Antibody Fv variants against an Ekhidna dioxygenase ferredoxin subunit

The target was the ferredoxin subunit of 3-phenylpropionate/trans-cinnamate dioxygenase from Ekhidna. Its site comprised strands and loops, with a neighbouring tyrosine and leucine set among mostly polar and charged residues.

Target sequence: MKVKLFESQAKAKEVLNDNEPRLVRAEGKEICIVRKGERIFAFQDACAHMGENLHKGKTNYLNEIVCPLHTYRFNMKTGEEAEQRCKSLKVYDIITDSEGIHLEI

Starting Fv: VH: EVQLVQSGAEVKKPGSSVKVSCKASGGSSRDQAISWVRQAPGQGLEWMGVIDISGGLANYAQKFQGRVTITADESTSTAYMELSSLRSEDTAVYYCARIIRAGAVMAYWGQGTLVTVSS VL: NFMLTQPHSVSESPGKTVTISCTRSSGSVEDFKIQWYQQRPGSAPTTVIYESTKRASGVPDRFSGSIDSSSNSASLTISGLKTEDEADYYCQSDSSDSTEAVFGGGTKLTVL

Numbering ran sequentially along each chain. All structures and binding outcomes came from computation, and none was measured.

Initially, target Tyr61 lay against heavy-chain Trp47 and Ile99 and light-chain Asp94 and Ala101, while target Leu62 met heavy-chain Val50 and Ile99. Each step mutated the best design so far, the incumbent, and was compared with it.

Step 1 combined heavy-chain p.Arg30Asn and p.Gly103Ala with light-chain p.Gln92Leu, was predicted to bind better, and became the incumbent. Position 30 lost its target contacts, including a salt bridge to Glu80, and the other two positions stayed marginal. Heavy-chain Ala102 gained a backbone hydrogen bond to target Arg73, so replacing the adjacent flexible glycine may have steadied the loop, although no mutation was isolated.

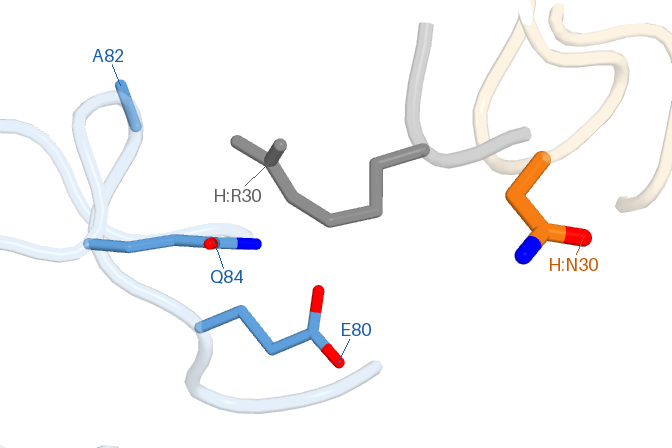
Heavy-chain p.Arg30Asn near target Glu80, Ala82 and Gln84, with the old side chain gray, the new orange and the target blue. Dashes in these pictures mark polar contacts in a single prediction; a bond that most other predictions lack is treated as absent in the text.

Step 2, heavy-chain p.Asn30Arg and p.Gly55Asp, was predicted to bind better and was carried forward. The restored arginine again paired with target Glu80, hydrogen-bonded to the Ala82 backbone and rested against Gln84. Asp55 formed a salt bridge with target Lys77, which glycine had only grazed. Either charge pair could have helped.

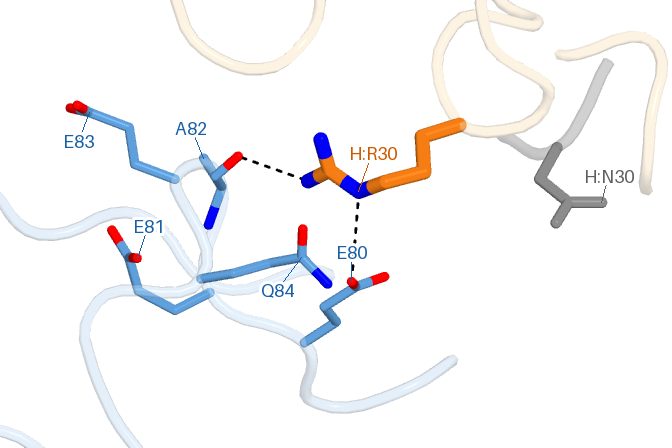
Heavy-chain p.Asn30Arg beside target Glu80 through Gln84.

In step 3, heavy-chain p.Ser35Phe with light-chain p.Lys33Thr and p.Ala101Ile left predicted binding about the same, and the incumbent stayed. Phe35 newly reached target Tyr61 and Leu62, and Ile101 met Tyr61 as alanine had. Losing Lys33's contact with target Thr71 and the salt bridge to target Lys77 may have offset the added packing.

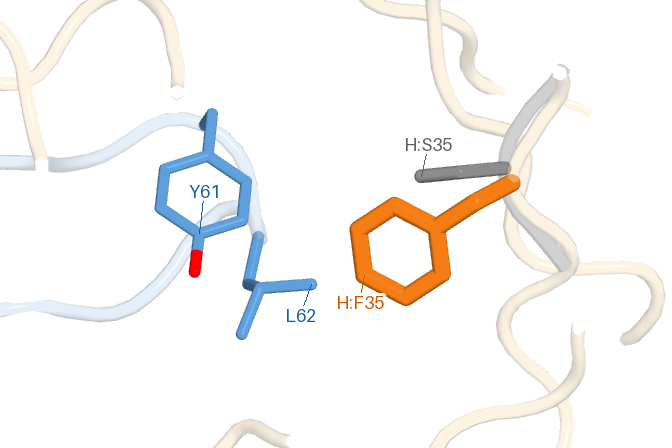
Heavy-chain p.Ser35Phe with target Tyr61 and Leu62.

Light-chain p.Leu92Gln and p.Ser98Leu made up step 4, which was predicted to bind better and replaced the incumbent. Ser98 had hydrogen-bonded to the backbone of target Thr59. Leucine instead lay against target Lys58, Asn60 and Val66, with a backbone-to-backbone hydrogen bond to Tyr61. Because the restored Gln92 remained peripheral, covering this strand surface with a nonpolar side chain seemed the likelier cause, though the heavy chain also gained hydrogen bonds to target Lys36.

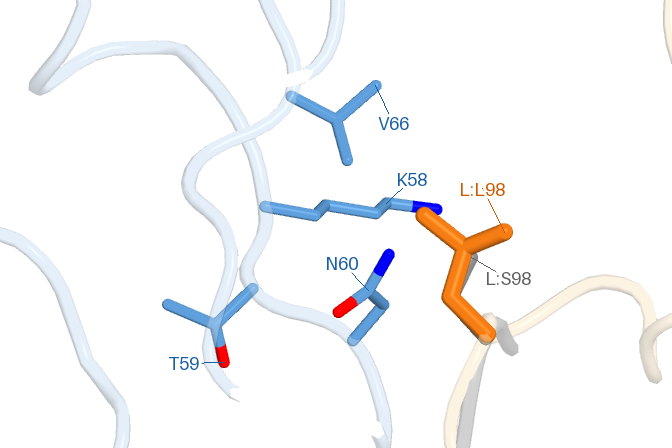
Light-chain p.Ser98Leu with target Lys58, Thr59, Asn60 and Val66, the old binder overlaid on the new pose.

Step 5 introduced heavy-chain p.Asp55Gly and p.Leu57Tyr and was predicted to bind worse, so it was dropped. Tyr57 kept leucine's contact with target Phe41 and added others with Arg39, Asn63 and Lys77. Asp55 had by then only skirted target Arg39 and Lys77. Its charge may still have mattered, but the contacts did not explain the decline.

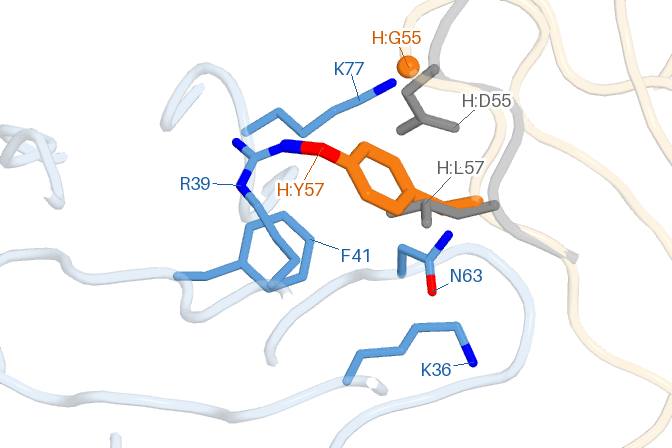
Heavy-chain p.Leu57Tyr and p.Asp55Gly with target Arg39, Phe41, Asn63 and Lys77.

Step 6, heavy-chain p.Ile99Val with light-chain p.Asp94Glu and p.Glu100Thr, was predicted to bind comparably and was not adopted. The smaller valine still reached target Leu62. Glu94 kept aspartate's packing against target Tyr61 without its hydrogen bond, and position 100 stayed at the fringe.

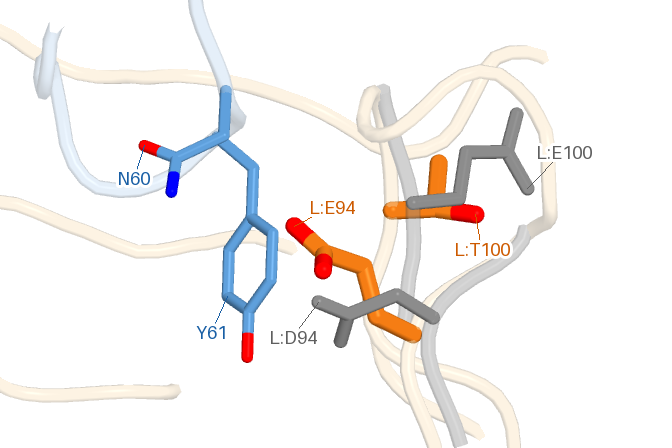
Light-chain p.Asp94Glu and p.Glu100Thr with target Asn60 and Tyr61.

With light-chain p.Ser96Tyr and p.Leu98Asn, step 7 was predicted to bind worse and was set aside. Asn98 retained contact with target Asn60 and the Tyr61 backbone but lost Lys58 and Val66, suggesting that a polar amide covered this patch poorly. Tyr96 made no lasting contact, and light-chain Asp94 lost its hydrogen bond to target Tyr61.

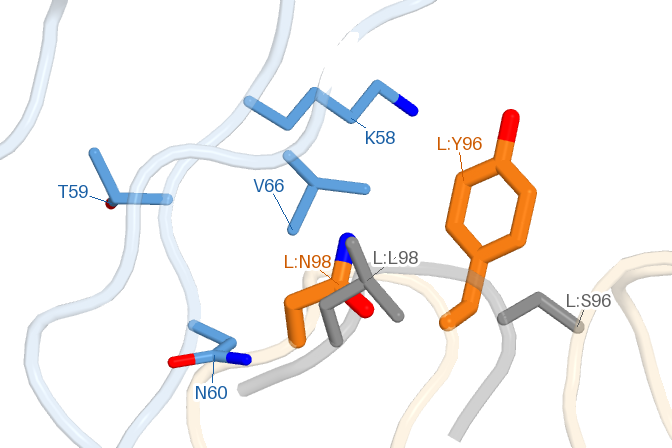
Light-chain p.Leu98Asn and p.Ser96Tyr with target Lys58, Asn60 and Val66.

Step 8 brought light-chain p.Gln92Tyr, p.Asp94Trp and p.Ala101Leu; it was predicted to bind worse, leaving the incumbent in place. Trp94 packed against target Tyr61 and Arg73 but lacked aspartate's hydrogen bond. Leu101 still met target Tyr61, while Tyr92 had no stable partner. Three larger side chains may have crowded the space around the target tyrosine.

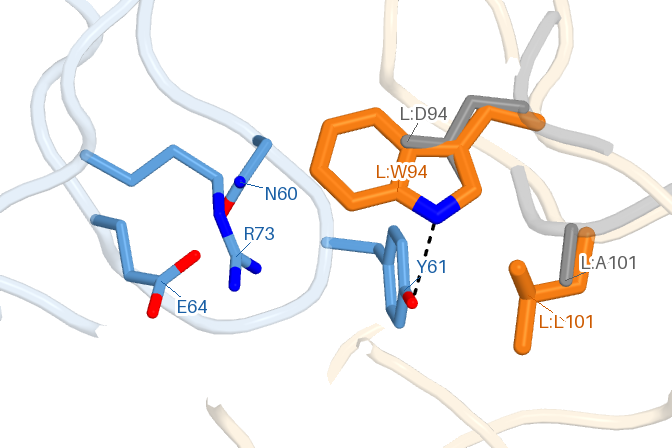
Light-chain p.Asp94Trp and p.Ala101Leu with target Tyr61 and Arg73.

Heavy-chain p.Ala103Asp and light-chain p.Thr99Val, in step 9, left predicted binding essentially unchanged and were not kept. Before and after, these positions only brushed target Arg73 and Tyr61, respectively, and the new acid formed no salt bridge.

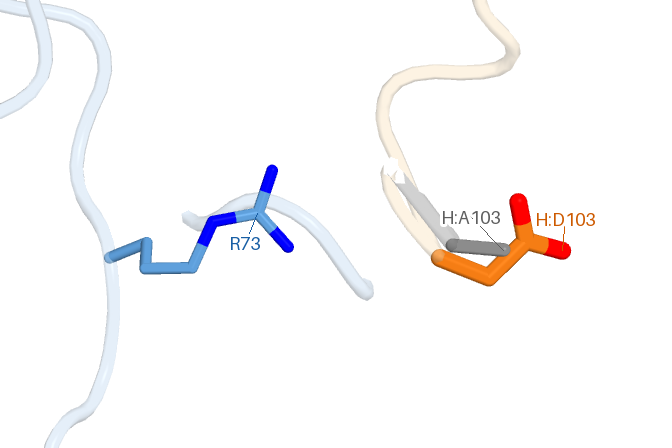
Heavy-chain p.Ala103Asp beside target Arg73.

Step 10 paired heavy-chain p.Ala102Met with light-chain p.Glu100Met and was predicted to bind about as well as the incumbent, which remained. Met102 preserved the backbone hydrogen bond to target Arg73 and added packing against Glu83, without evident benefit. Position 100 was again marginal.

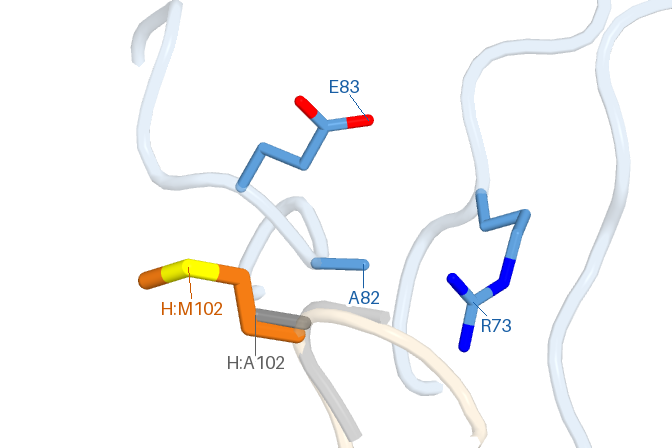
Heavy-chain p.Ala102Met with target Arg73, Ala82 and Glu83.

Step 11, heavy-chain p.Ala58Glu and p.Ala104Glu with light-chain p.Asp97Gln, was predicted to bind far worse and was discarded. Glu58 and Glu104 made new salt bridges to target Arg39 and Arg73, respectively, while position 97 lost a faint contact. However, heavy-chain Val50 and Asn59 stopped packing against target Tyr61, and hydrogen bonds from position 58 to target Lys36 and from Asn59 to target Asn63 disappeared. Accommodating long, charged side chains may have disturbed the centre of the interface.

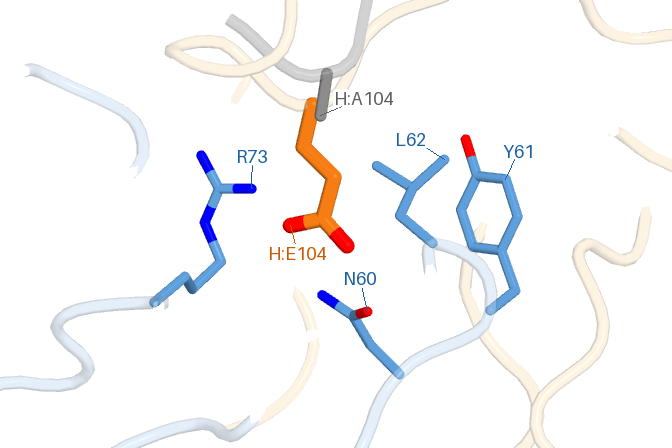
Heavy-chain p.Ala104Glu with target Tyr61, Leu62 and Arg73.

In step 12, light-chain p.Leu98Thr and p.Glu100Ile gave a variant predicted to bind far worse, and the incumbent stood. Thr98 held neither leucine's packing nor its backbone bond to target Tyr61, and light-chain Asp94 also lost its hydrogen bond to that residue. Since position 100 stayed peripheral, the short, beta-branched threonine was the more plausible cause.

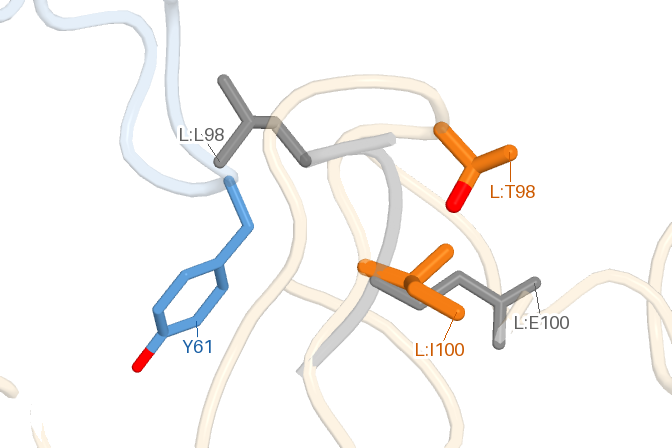
Light-chain p.Leu98Thr and p.Glu100Ile with target Tyr61, the old binder overlaid on the new pose.

Step 13 joined heavy-chain p.Arg30Ser to light-chain p.Ser96Leu and p.Leu98Asn, was predicted to bind worse, and was not retained. Ser30 gave up target Glu80 and Ala82, Asn98 again lost target Lys58 and Val66, and position 96 hardly engaged. Step 7 had also declined with Arg30 intact, so the arginine's share was unclear.

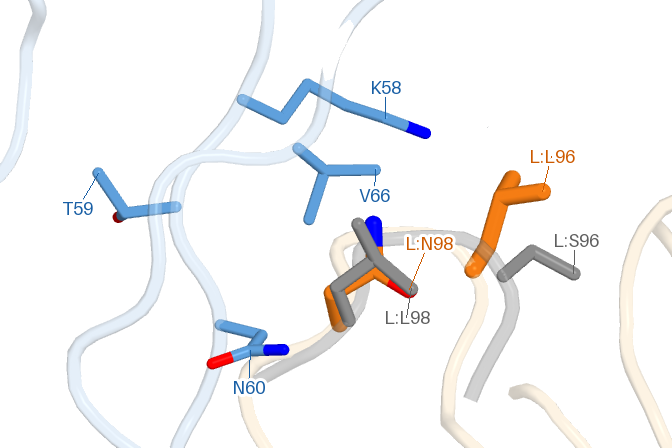
Light-chain p.Leu98Asn and p.Ser96Leu with target Lys58, Asn60 and Val66.

With light-chain p.Gln92Tyr and p.Leu98Trp, step 14 was predicted to bind similarly and did not displace the incumbent. Tryptophan kept all of leucine's contacts and extended to target Thr71, suggesting that the patch accepted extra bulk without rewarding it. Position 92 still only grazed target Tyr61.

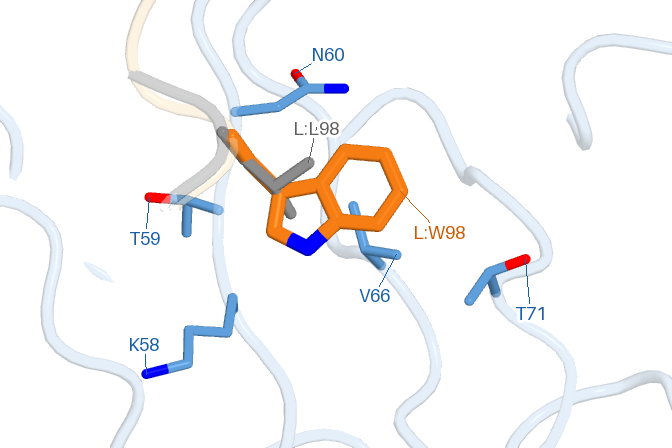
Light-chain p.Leu98Trp with target Lys58, Asn60, Val66 and Thr71.

Step 15, heavy-chain p.Asp55Glu and p.Ala102Trp, was predicted to bind worse and was dropped. The longer Glu55 formed salt bridges with target Arg39 and Lys77, and Trp102 kept the backbone bond to target Arg73. Yet heavy-chain Arg101 lost its salt bridge to target Glu64, and packing against target Lys58 and Glu80 was reduced. The bulky tryptophan may have shifted its loop, though either mutation could have been responsible.

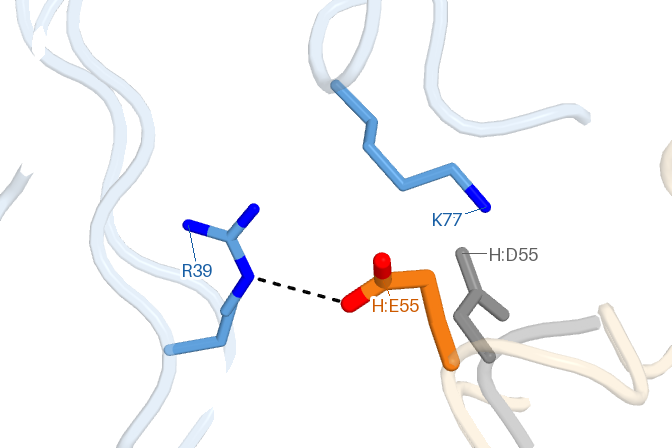
Heavy-chain p.Asp55Glu with target Arg39 and Lys77.

The best design overall came from step 4 and was predicted to bind far better than the start, with a confidently modelled interface. Its net mutations were heavy-chain p.Gly55Asp and p.Gly103Ala and light-chain p.Ser98Leu.

Final Fv: VH: EVQLVQSGAEVKKPGSSVKVSCKASGGSSRDQAISWVRQAPGQGLEWMGVIDISDGLANYAQKFQGRVTITADESTSTAYMELSSLRSEDTAVYYCARIIRAAAVMAYWGQGTLVTVSS VL: NFMLTQPHSVSESPGKTVTISCTRSSGSVEDFKIQWYQQRPGSAPTTVIYESTKRASGVPDRFSGSIDSSSNSASLTISGLKTEDEADYYCQSDSSDLTEAVFGGGTKLTVL

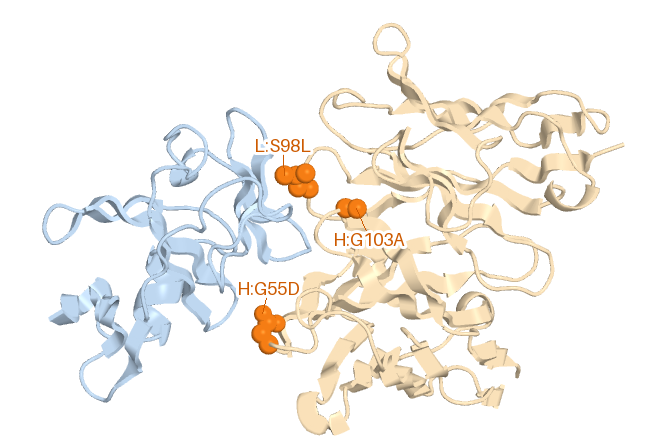
The final complex, with the target pale blue, the binder pale orange and side chains differing from the start as orange spheres.

The predictions favored enclosing target Tyr61 with heavy-chain Trp47, Val50 and Asn59 and light-chain Asp94 and Ala101, and meeting target Leu62 with an aliphatic residue at heavy-chain 99. The clearest preference was for a large nonpolar side chain at light-chain 98, leucine or tryptophan, over target Lys58, Asn60 and Val66. Around this core, heavy-chain Arg30 and Arg101 paired with target Glu80 and Glu64, and the backbone of heavy-chain 101 and 102 held target Arg73. Heavy-chain Asp55 and Ala103 accompanied gains but were never tested alone. The predictions argued against short polar residues at light-chain 98, combined bulk at light-chain 92, 94 and 101, and new salt bridges that came at the expense of established packing.